# A nanobody against Halothiobacillus Skp

Target, the molecular chaperone Skp (possibly one domain of it): MSLLVLLFAFVGQASAGSVKVGYVNSVALMEQAPQADMAKQALEQEFSPREQEINDLQQQVQGLQNKLDKDGASMSDAERTKLHQQIDQKMLRIQQKQNDFQDDLNLKKSEALGKLQQTVLQAIKEVAAKNGYELVVSDGVVYAAPTVNITNLVAERLKEMVKAKK

Starting nanobody: QVQLQESGGGLVQPGGSLRLSCAASGSISNANNIGWYRQDPGKGRELVALILSNGSTLYAGSVKGRFTISRDNAKNTVYLEMSSLKPEDTAVYYCNALKFSSSSSGEQFWGQGTQVTVSS

Folding the sequences together gives this model.
């Protein structure tokens, strides 16, 4: 009878690995990230001068209309026709600039959202690698316990990423 | 979410009048511009009238003196009073609101349109 042989018979270690799973609220990250505020600020900075240009054209049309209201009865038919044509040309330009503004803004918003999504994904990957998470879930989660929620860790990483770029 | 619905279009004789209404399903009081556009078949939309946030009104030269835009913030409604109508005013008329907020890029809303036909 060999007690040592029986002890070695139990050496088959079960390598019981569990997958370390994290949960992140990606909507909250996208909404609260400092990079989102920076993107909003950059869009406002690009589009504010274009909005002012439209406002300036609107003021010019208002001036021409006021001239017609004040002086139109004493104008020749040729002068009145010229003012109406100038108004029409500027109204067309206002319309064109408003359409271009909206189209360009929609494109730039879509691009900024895509870039923000990539930045958030990078932050999630870095936090996961540093803390040993093998799977991180976000969308379609019915329940996650607070102990698996890494949203705040990722939010802090996003703040660090902004600081490092300065 | 804002939805716009135009009404008041129809058939009218030359020289006649119509009043278009644009009812909004949400507040438009903070819109930068509210306006009326018109479109002939096969053509692009033409800006006809604007009302600005400060209450100022702008008109296309072709309608100046015949059309009046107004708003009633209590009713969330924008109006276009059209008088001395001409055959060339025949079009589908669309209401538009352009709204900006500090946290987002601009929002633009269109109605479905109402037909105005001016014929003898």
């Amino acid at each position: 009878m060999s007690l040592l042989v029986l002890l070695f018979a139990f050496v088959g270690q079960a390598s019981a690995g569990s997958v370390k799973v994290g949960y992140v609220n990606s909507v909250a990250l996208m909404e609260q990230a400092p990079q989102a505020d920076m993107a909003k600020q950059a869009l406002e900075q690009e589009f504010s001068p274009r909005e002012q240009e439209i406002n300036d054209l609107q003021q010019q049309v208002q001036g021409l209309q006021n001239k017609l209201d004040k002086d139109g009865a004493s104008m020749s038919d040729a002068e009145r026709t010229k003012l109406h044509q100038q108004i029409d040309q500027k109204m067309l330009r206002i319309q064109q600039k408003q359409n271009d503004f909206q189209d360009d803004l929609n494109l730039k918003k879509s691009e900024a959202l895509g870039k923000l999504q990539q930045t958030v994904l990078q932050a999630i990957k870095e936090v996961a690698a540093k803390n040993g998470y093998e799977l991180v879930v976000s969308d379609g989660v019915v329940y996650a316990a607070p102990t698996v929620n890494i949203t705040n860790l990722v939010a802090e990483r996003l703040k660090e990423m902004v600081k490092a770029k300065k | 979410q804002v939805q716009l619905q135009e009404s008041g279009g129809g058939l009218v004789q030359p020289g006649g009048s119509l009043r278009l209404s644009c009812a909004a399903s949400g507040s438009i009081s903070n819109a930068n511009n509210i306006g009326w556009y018109r479109q002939d078949p096969g053509k692009g939309r033409e800006l006809v009238a604007l009302i600005l946030s400060n209450g100022s009104t702008l008109y296309a030269g072709s309608v100046k003196g015949r059309f009046t835009i107004s708003r009633d913030n209590a009713k969330n409604t924008v109006y276009l009073e059209m008088s001395s109508l001409k055959p060339e005013d025949t079009a589908v008329y669309y209401c538009n609101a352009l709204k900006f907020s500090s946290s987002s890029s601009g929002e633009q809303f269109w109605g479905q349109g109402t037909q105005v036909t001016v014929s003898s």

The site lies on the target's helices. At the start, the binder's framework and CDR2 meet target residues such as Q65, M91 and Q95, while CDR3 reaches target F101, Q102 and K109. Numbering runs sequentially along each chain, with no antibody scheme.

All structures and binding outcomes here come from computation, not experiment. Each trial mutates the binder and is compared with the parent, the best design so far.

## CDR3 along the helices

Q: Trial 1 makes F100L in CDR3. How does the design fare?

A: The modelled interaction gets stronger, and this becomes the parent. Binder F100 rested against target F101, while leucine touches both F101 and I54. A smaller, branched hydrophobic side chain may fit better between the two. Binder N33 also gains a hydrogen bond to target Q98, although binder Q108 loosens from target Q102.

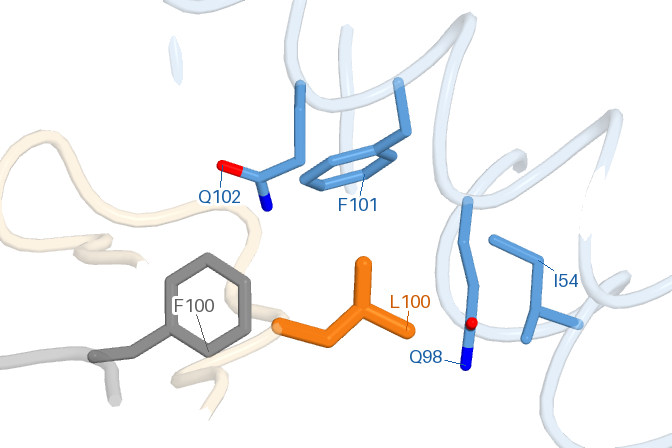
F100L with target I54, Q98, F101 and Q102, the old binder overlaid on the new pose; in close-ups, old side chains are gray, new ones orange and target residues blue. In every panel, a dashed line is a polar contact in that particular model; the discussion ignores those that don't recur across predictions.

Q: Trial 2 shortens a CDR3 amide with Q108N. What follows?

A: A predicted loss, so the parent stays. Binder Q108 only grazed target Q102, whereas asparagine reaches target E51, Q98 and F101. But the pose shifts, and binder R45 and L47 give up contacts with target Q95. The new contacts apparently do not repay that rearrangement.

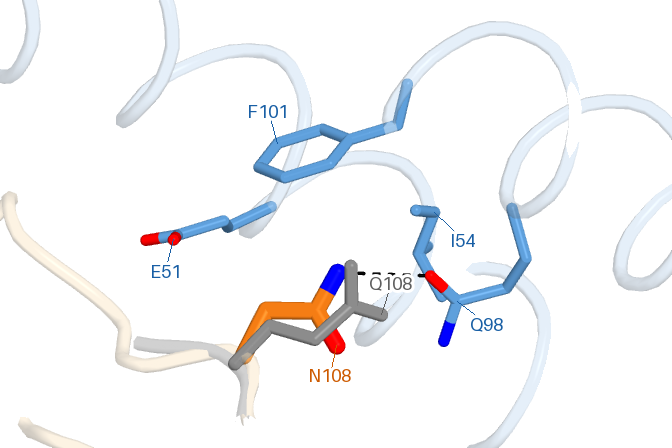
Q108N with target E51, I54, Q98 and F101, the old binder overlaid on the new pose.

## CDR2 and the other loops

Q: Trial 3 combines N32Y/L52V, in CDR1 and CDR2. What is the effect?

A: The modelled interaction is about unchanged, and the parent is kept. Neither residue at binder position 32 holds a steady contact, and valine sits against target Q58 as leucine did. Hydrogen bonds from binder N33 to target Q58 and binder S62 to target D88 disappear at no evident net cost.

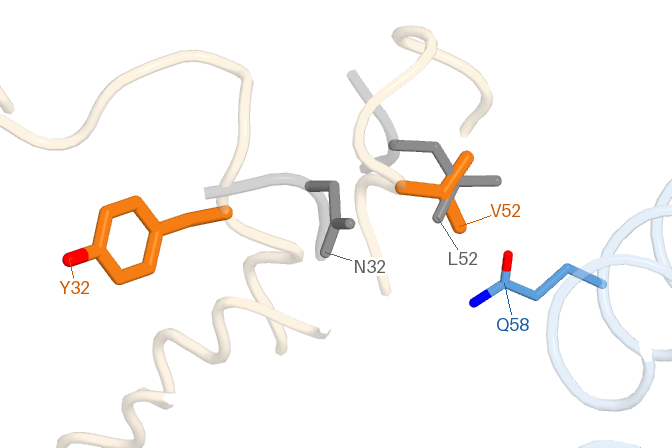
N32Y/L52V with target Q58.

Q: Trial 4 places histidines in CDR2 and CDR3 with L58H/S102H. What happens?

A: The predicted loss is large, with no reliable pose. In the parent, binder L58 nestles among target Q58, V61, Q62 and M91, and binder S102 hydrogen-bonds to target E51. A polar ring may suit neither leucine's partly hydrophobic patch nor serine's close fit, but the two effects cannot be separated.

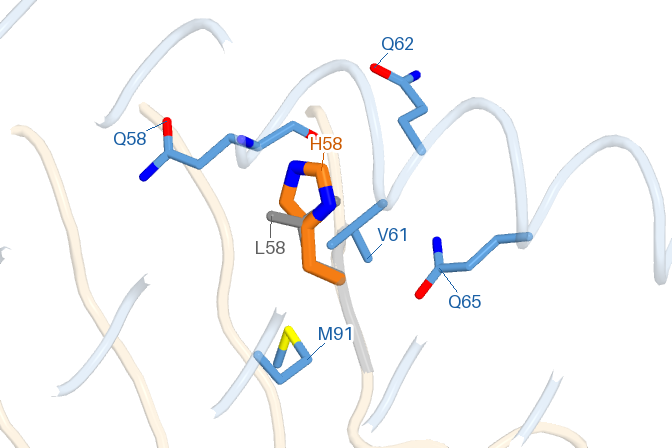
L58H with target Q58, V61, Q62, Q65 and M91, the variant overlaid on the earlier pose.

Q: Trial 5 pairs L52F/S101G in CDR2 and CDR3. How does it compare?

A: The modelled interaction gets much weaker, and the binder cannot be placed with confidence. Binder L52 lay against target Q58, while S101 only brushed target E51, F101 and L105. The ring could crowd Q58, or glycine could slacken CDR3.

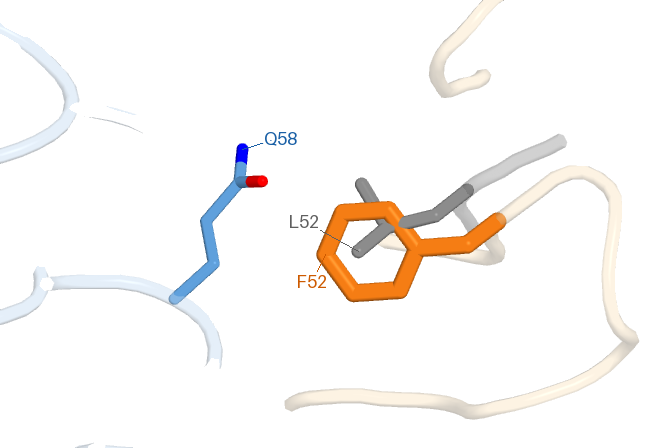
L52F with target Q58.

## The middle of CDR3

Q: Trial 6 adds two positive charges with S102R/S103K. What is the outcome?

A: The modelled interaction gets weaker. Arginine forms a salt bridge with target E51, but serine's hydrogen bonds to E51 and its contact with target F47 are gone. Lysine scarcely reaches target E44, against which serine had rested, and binder S104 loses its backbone bond to target K109. Close fit seems to count for more here than opposite charge.

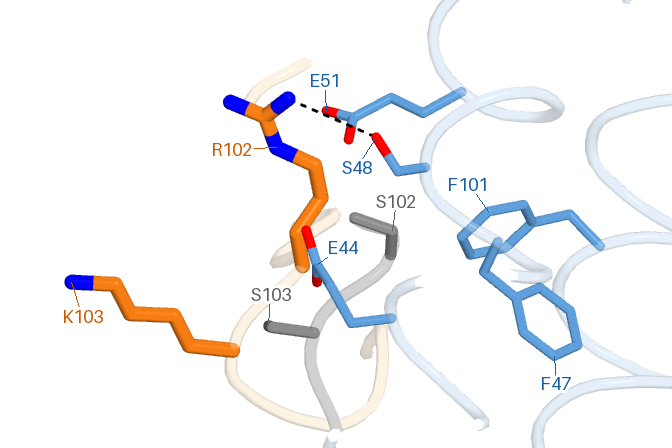
S102R/S103K with target E44, F47, S48, E51 and F101.

Q: Trial 7 makes G106F alone. What does it do?

A: It brings a large predicted loss and leaves no dependable pose. In this parent, binder G106 makes a backbone hydrogen bond to target K109. Glycine permits backbone shapes that are difficult for other residues, so phenylalanine may alter the loop's path.

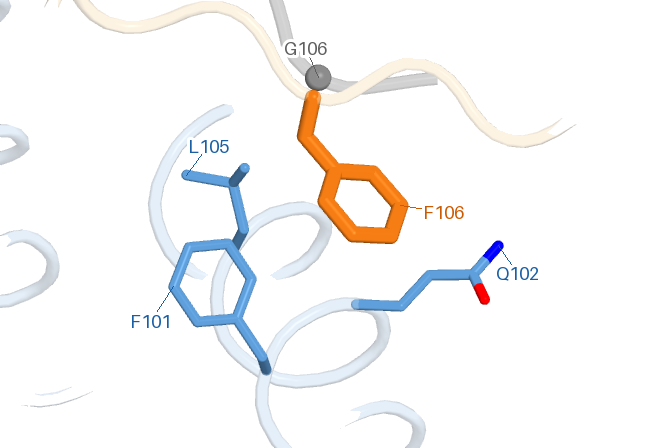
G106F with target F101, Q102 and L105.

Q: Trial 8 replaces two serines with S104L/S105D. What results?

A: A predicted gain, and both mutations pass into the new parent. Binder L104 keeps the backbone bond to target K109 and adds packing against target K40, L43 and L105. Binder S105 hardly touched K109, and aspartate has no steady contact. Leucine covering nonpolar surface is the likelier cause, though neither mutation is tested alone.

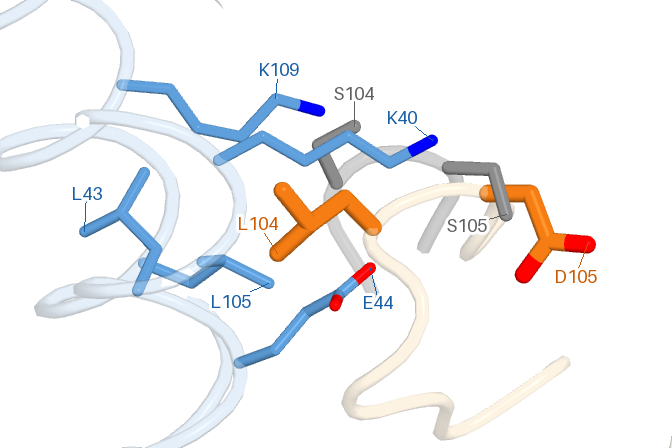
S104L/S105D with target K40, L43, E44, L105 and K109.

## CDR1 and the flanks of CDR3

Q: Trial 9 tests N32Y by itself. How does the new parent respond?

A: The modelled interaction gets weaker. Binder position 32 still has no steady partner, but neighbouring N33 loses its hydrogen bonds to target Q58 and Q98, suggesting an indirect effect on CDR1. Trial 3's neutral result involved a different parent and a second mutation.

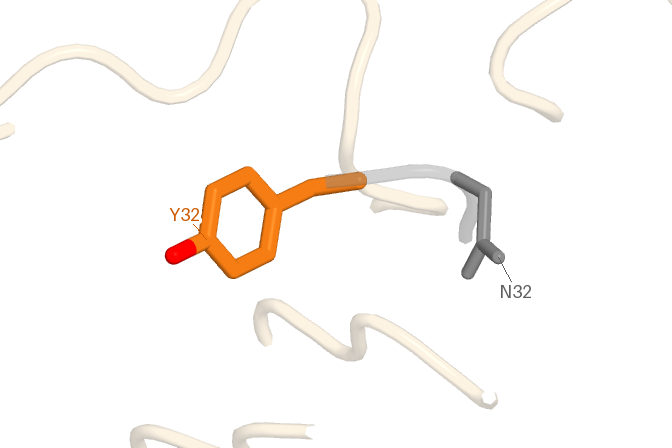
N32Y, with no target residue near enough to draw.

Q: Trial 10 combines L100R/G106F in CDR3. Where does that lead?

A: To a predicted loss. Arginine trades leucine's packing on target I54 and F101 for a salt bridge with target E51. Binder G106 has no steady contact in this parent, while phenylalanine meets target F101, so the ring can be accommodated. Binder S103 and D105 gain polar contacts, but N33 loses both hydrogen bonds and L98 leaves target Q102.

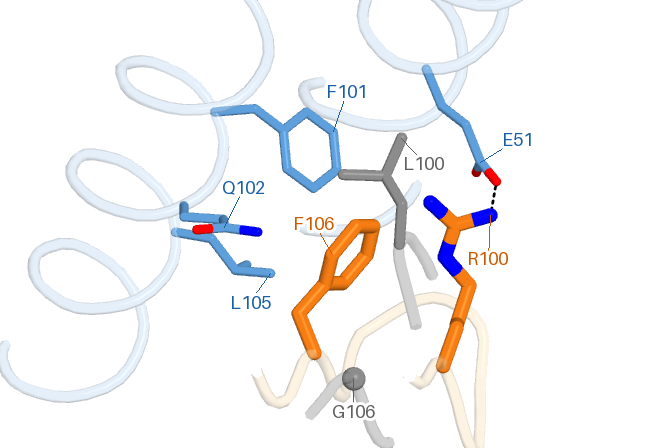
L100R/G106F with target E51, F101, Q102 and L105, the old binder overlaid on the new pose.

Q: Trial 11 joins N32Y/L100R. How does this pairing do?

A: The modelled interaction weakens. Binder Y32 has no steady contact, and arginine hydrogen-bonds to target N55 instead of covering I54 and F101. Both binder N33 bonds go, along with one from binder S102 to target E51. A single new polar contact seems poor compensation.

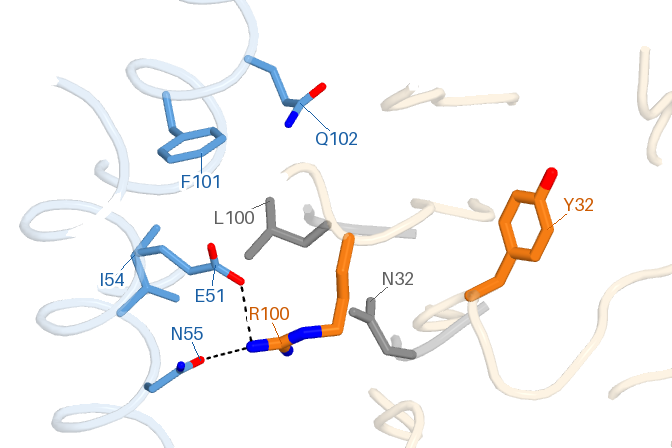
N32Y/L100R with target E51, I54, N55, F101 and Q102.

Q: Trial 12 makes S56G/G106F, in CDR2 and CDR3. What is the result?

A: A large predicted loss, with no trustworthy pose. Binder S56 only skimmed target Q62 and G106 had no steady partner, so contacts explain little. The result echoes trial 7, but the share due to S56G is unknown.

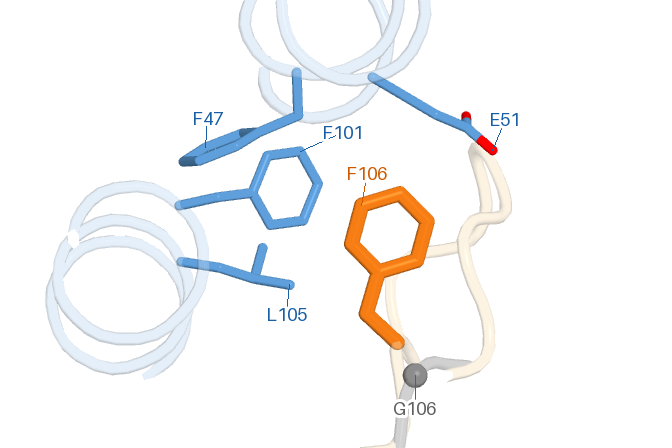
G106F with target F47, E51, F101 and L105.

Q: Trial 13 isolates L100R. What does it show?

A: The modelled interaction is weaker than the parent's. Arginine merely grazes target E51, F101 and Q102, giving up leucine's snug contact with I54 and F101. Binder N33 and L98 lose the same contacts as in trial 10. Arginine settles differently in each of its three trials, suggesting that this spot prefers a compact hydrophobic side chain.

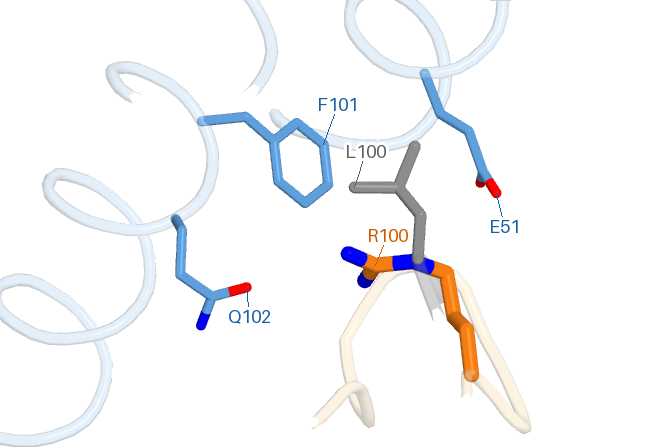
L100R with target E51, F101 and Q102, the old binder overlaid on the new pose.

## Packing in CDR2 and CDR3

Q: Trial 14 changes adjacent CDR3 residues with S101L/S102G. What comes of it?

A: The predicted loss is large. Binder L101 barely meets target E51, adding little over serine. Binder S102 fitted against target F47, S48 and E51, bonding to E51 through backbone and side chain, whereas glycine only brushes E44. Losing that anchor is a plausible cause, although S101L may contribute.

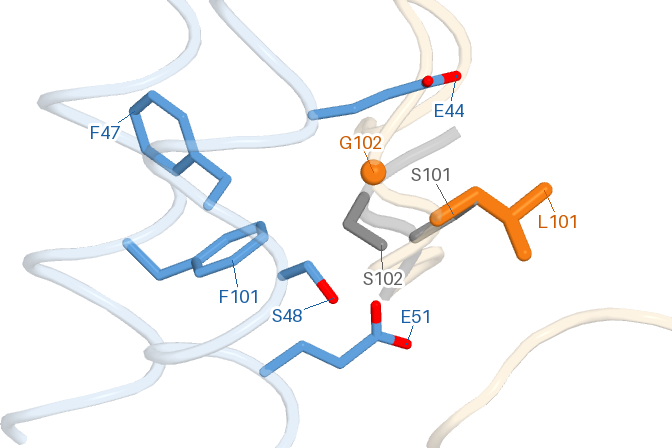
S101L/S102G with target E44, F47, S48, E51 and F101.

Q: Trial 15 makes L58R/L104I, in CDR2 and CDR3. How does it turn out?

A: The modelled interaction gets far weaker, and no convincing pose emerges. Arginine brings charge to the patch around target V61 and M91. Isoleucine branches closer to the backbone than leucine and could fit differently against target K40, L43 and L105. Either or both may be responsible.

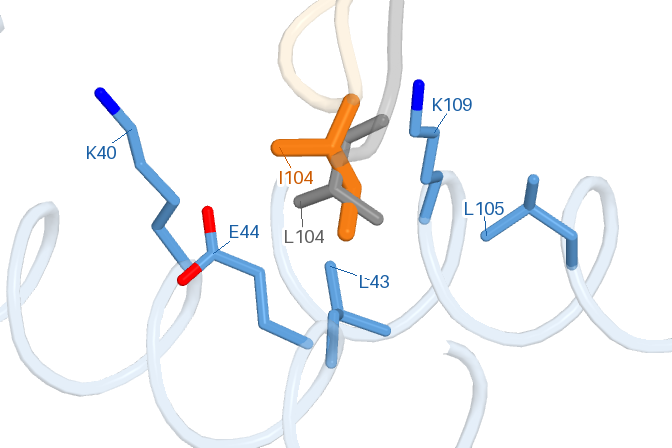
L104I with target K40, L43, E44, L105 and K109.

Q: Trial 16 pairs L50D/L98I, in CDR2 and CDR3. What happens to the interface?

A: It suffers a large predicted loss, with the binder's placement uncertain. Binder L50 lightly touched target Q58 and Q98, and binder L98 lay against target Q98 and Q102. Aspartate may put a charge where it is poorly solvated, and isoleucine may disturb the packing. Neither is isolated.

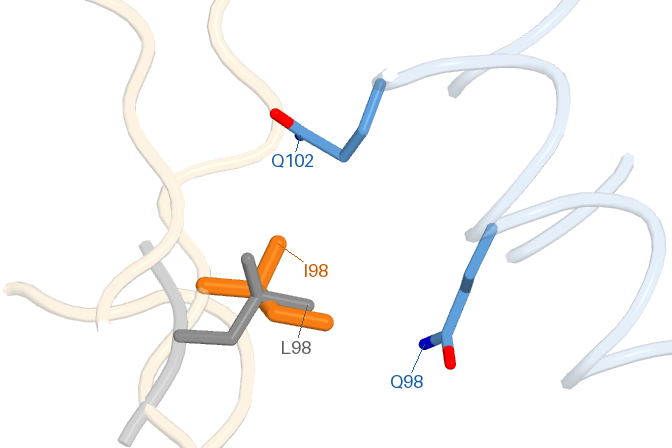
L98I with target Q98 and Q102.

## What the target wants

The best design comes from trial 8 and carries F100L/S104L/S105D. It shows a large predicted gain over the start, and its modelled interface is moderately confident.

Final sequence: QVQLQESGGGLVQPGGSLRLSCAASGSISNANNIGWYRQDPGKGRELVALILSNGSTLYAGSVKGRFTISRDNAKNTVYLEMSSLKPEDTAVYYCNALKLSSSLDGEQFWGQGTQVTVSS

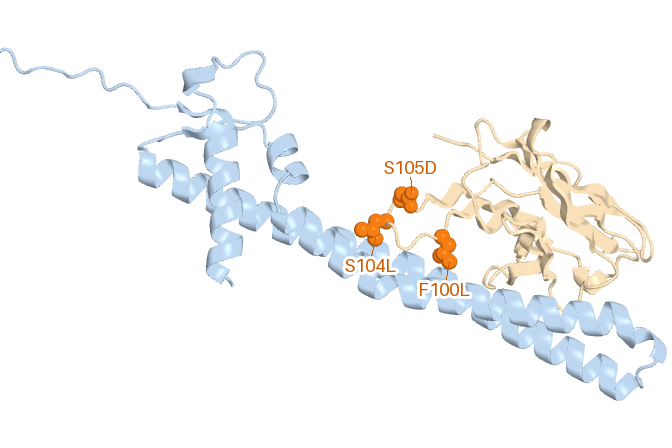
The final complex, with the target pale blue, the binder pale orange and side chains that differ from the start as orange spheres.

The predictions favor leucine at binder position 100, spanning target I54 and F101, and at 104, against target K40, L43 and L105, the latter tested alongside D105. Between them, they favor a small hydrogen-bonding serine at binder 102, facing target E51. Binder L58 and L98 also appear worth keeping, though they were changed only in pairs.

The favored design retains binder N33's bonds to target Q58 and Q98, which often vanish in variants predicted to be weaker. Its framework, never mutated here, holds target Q95 through Y37, R45 and L47, and forms a salt bridge from K64 to target D69.

The predictions argue against arginine at binder position 100, phenylalanine at 106, asparagine at 108 and, on the later parent, tyrosine at 32. They give no support to adding positive charge simply because target glutamates are close: both new salt bridges to E51 come with lost packing and a predicted loss.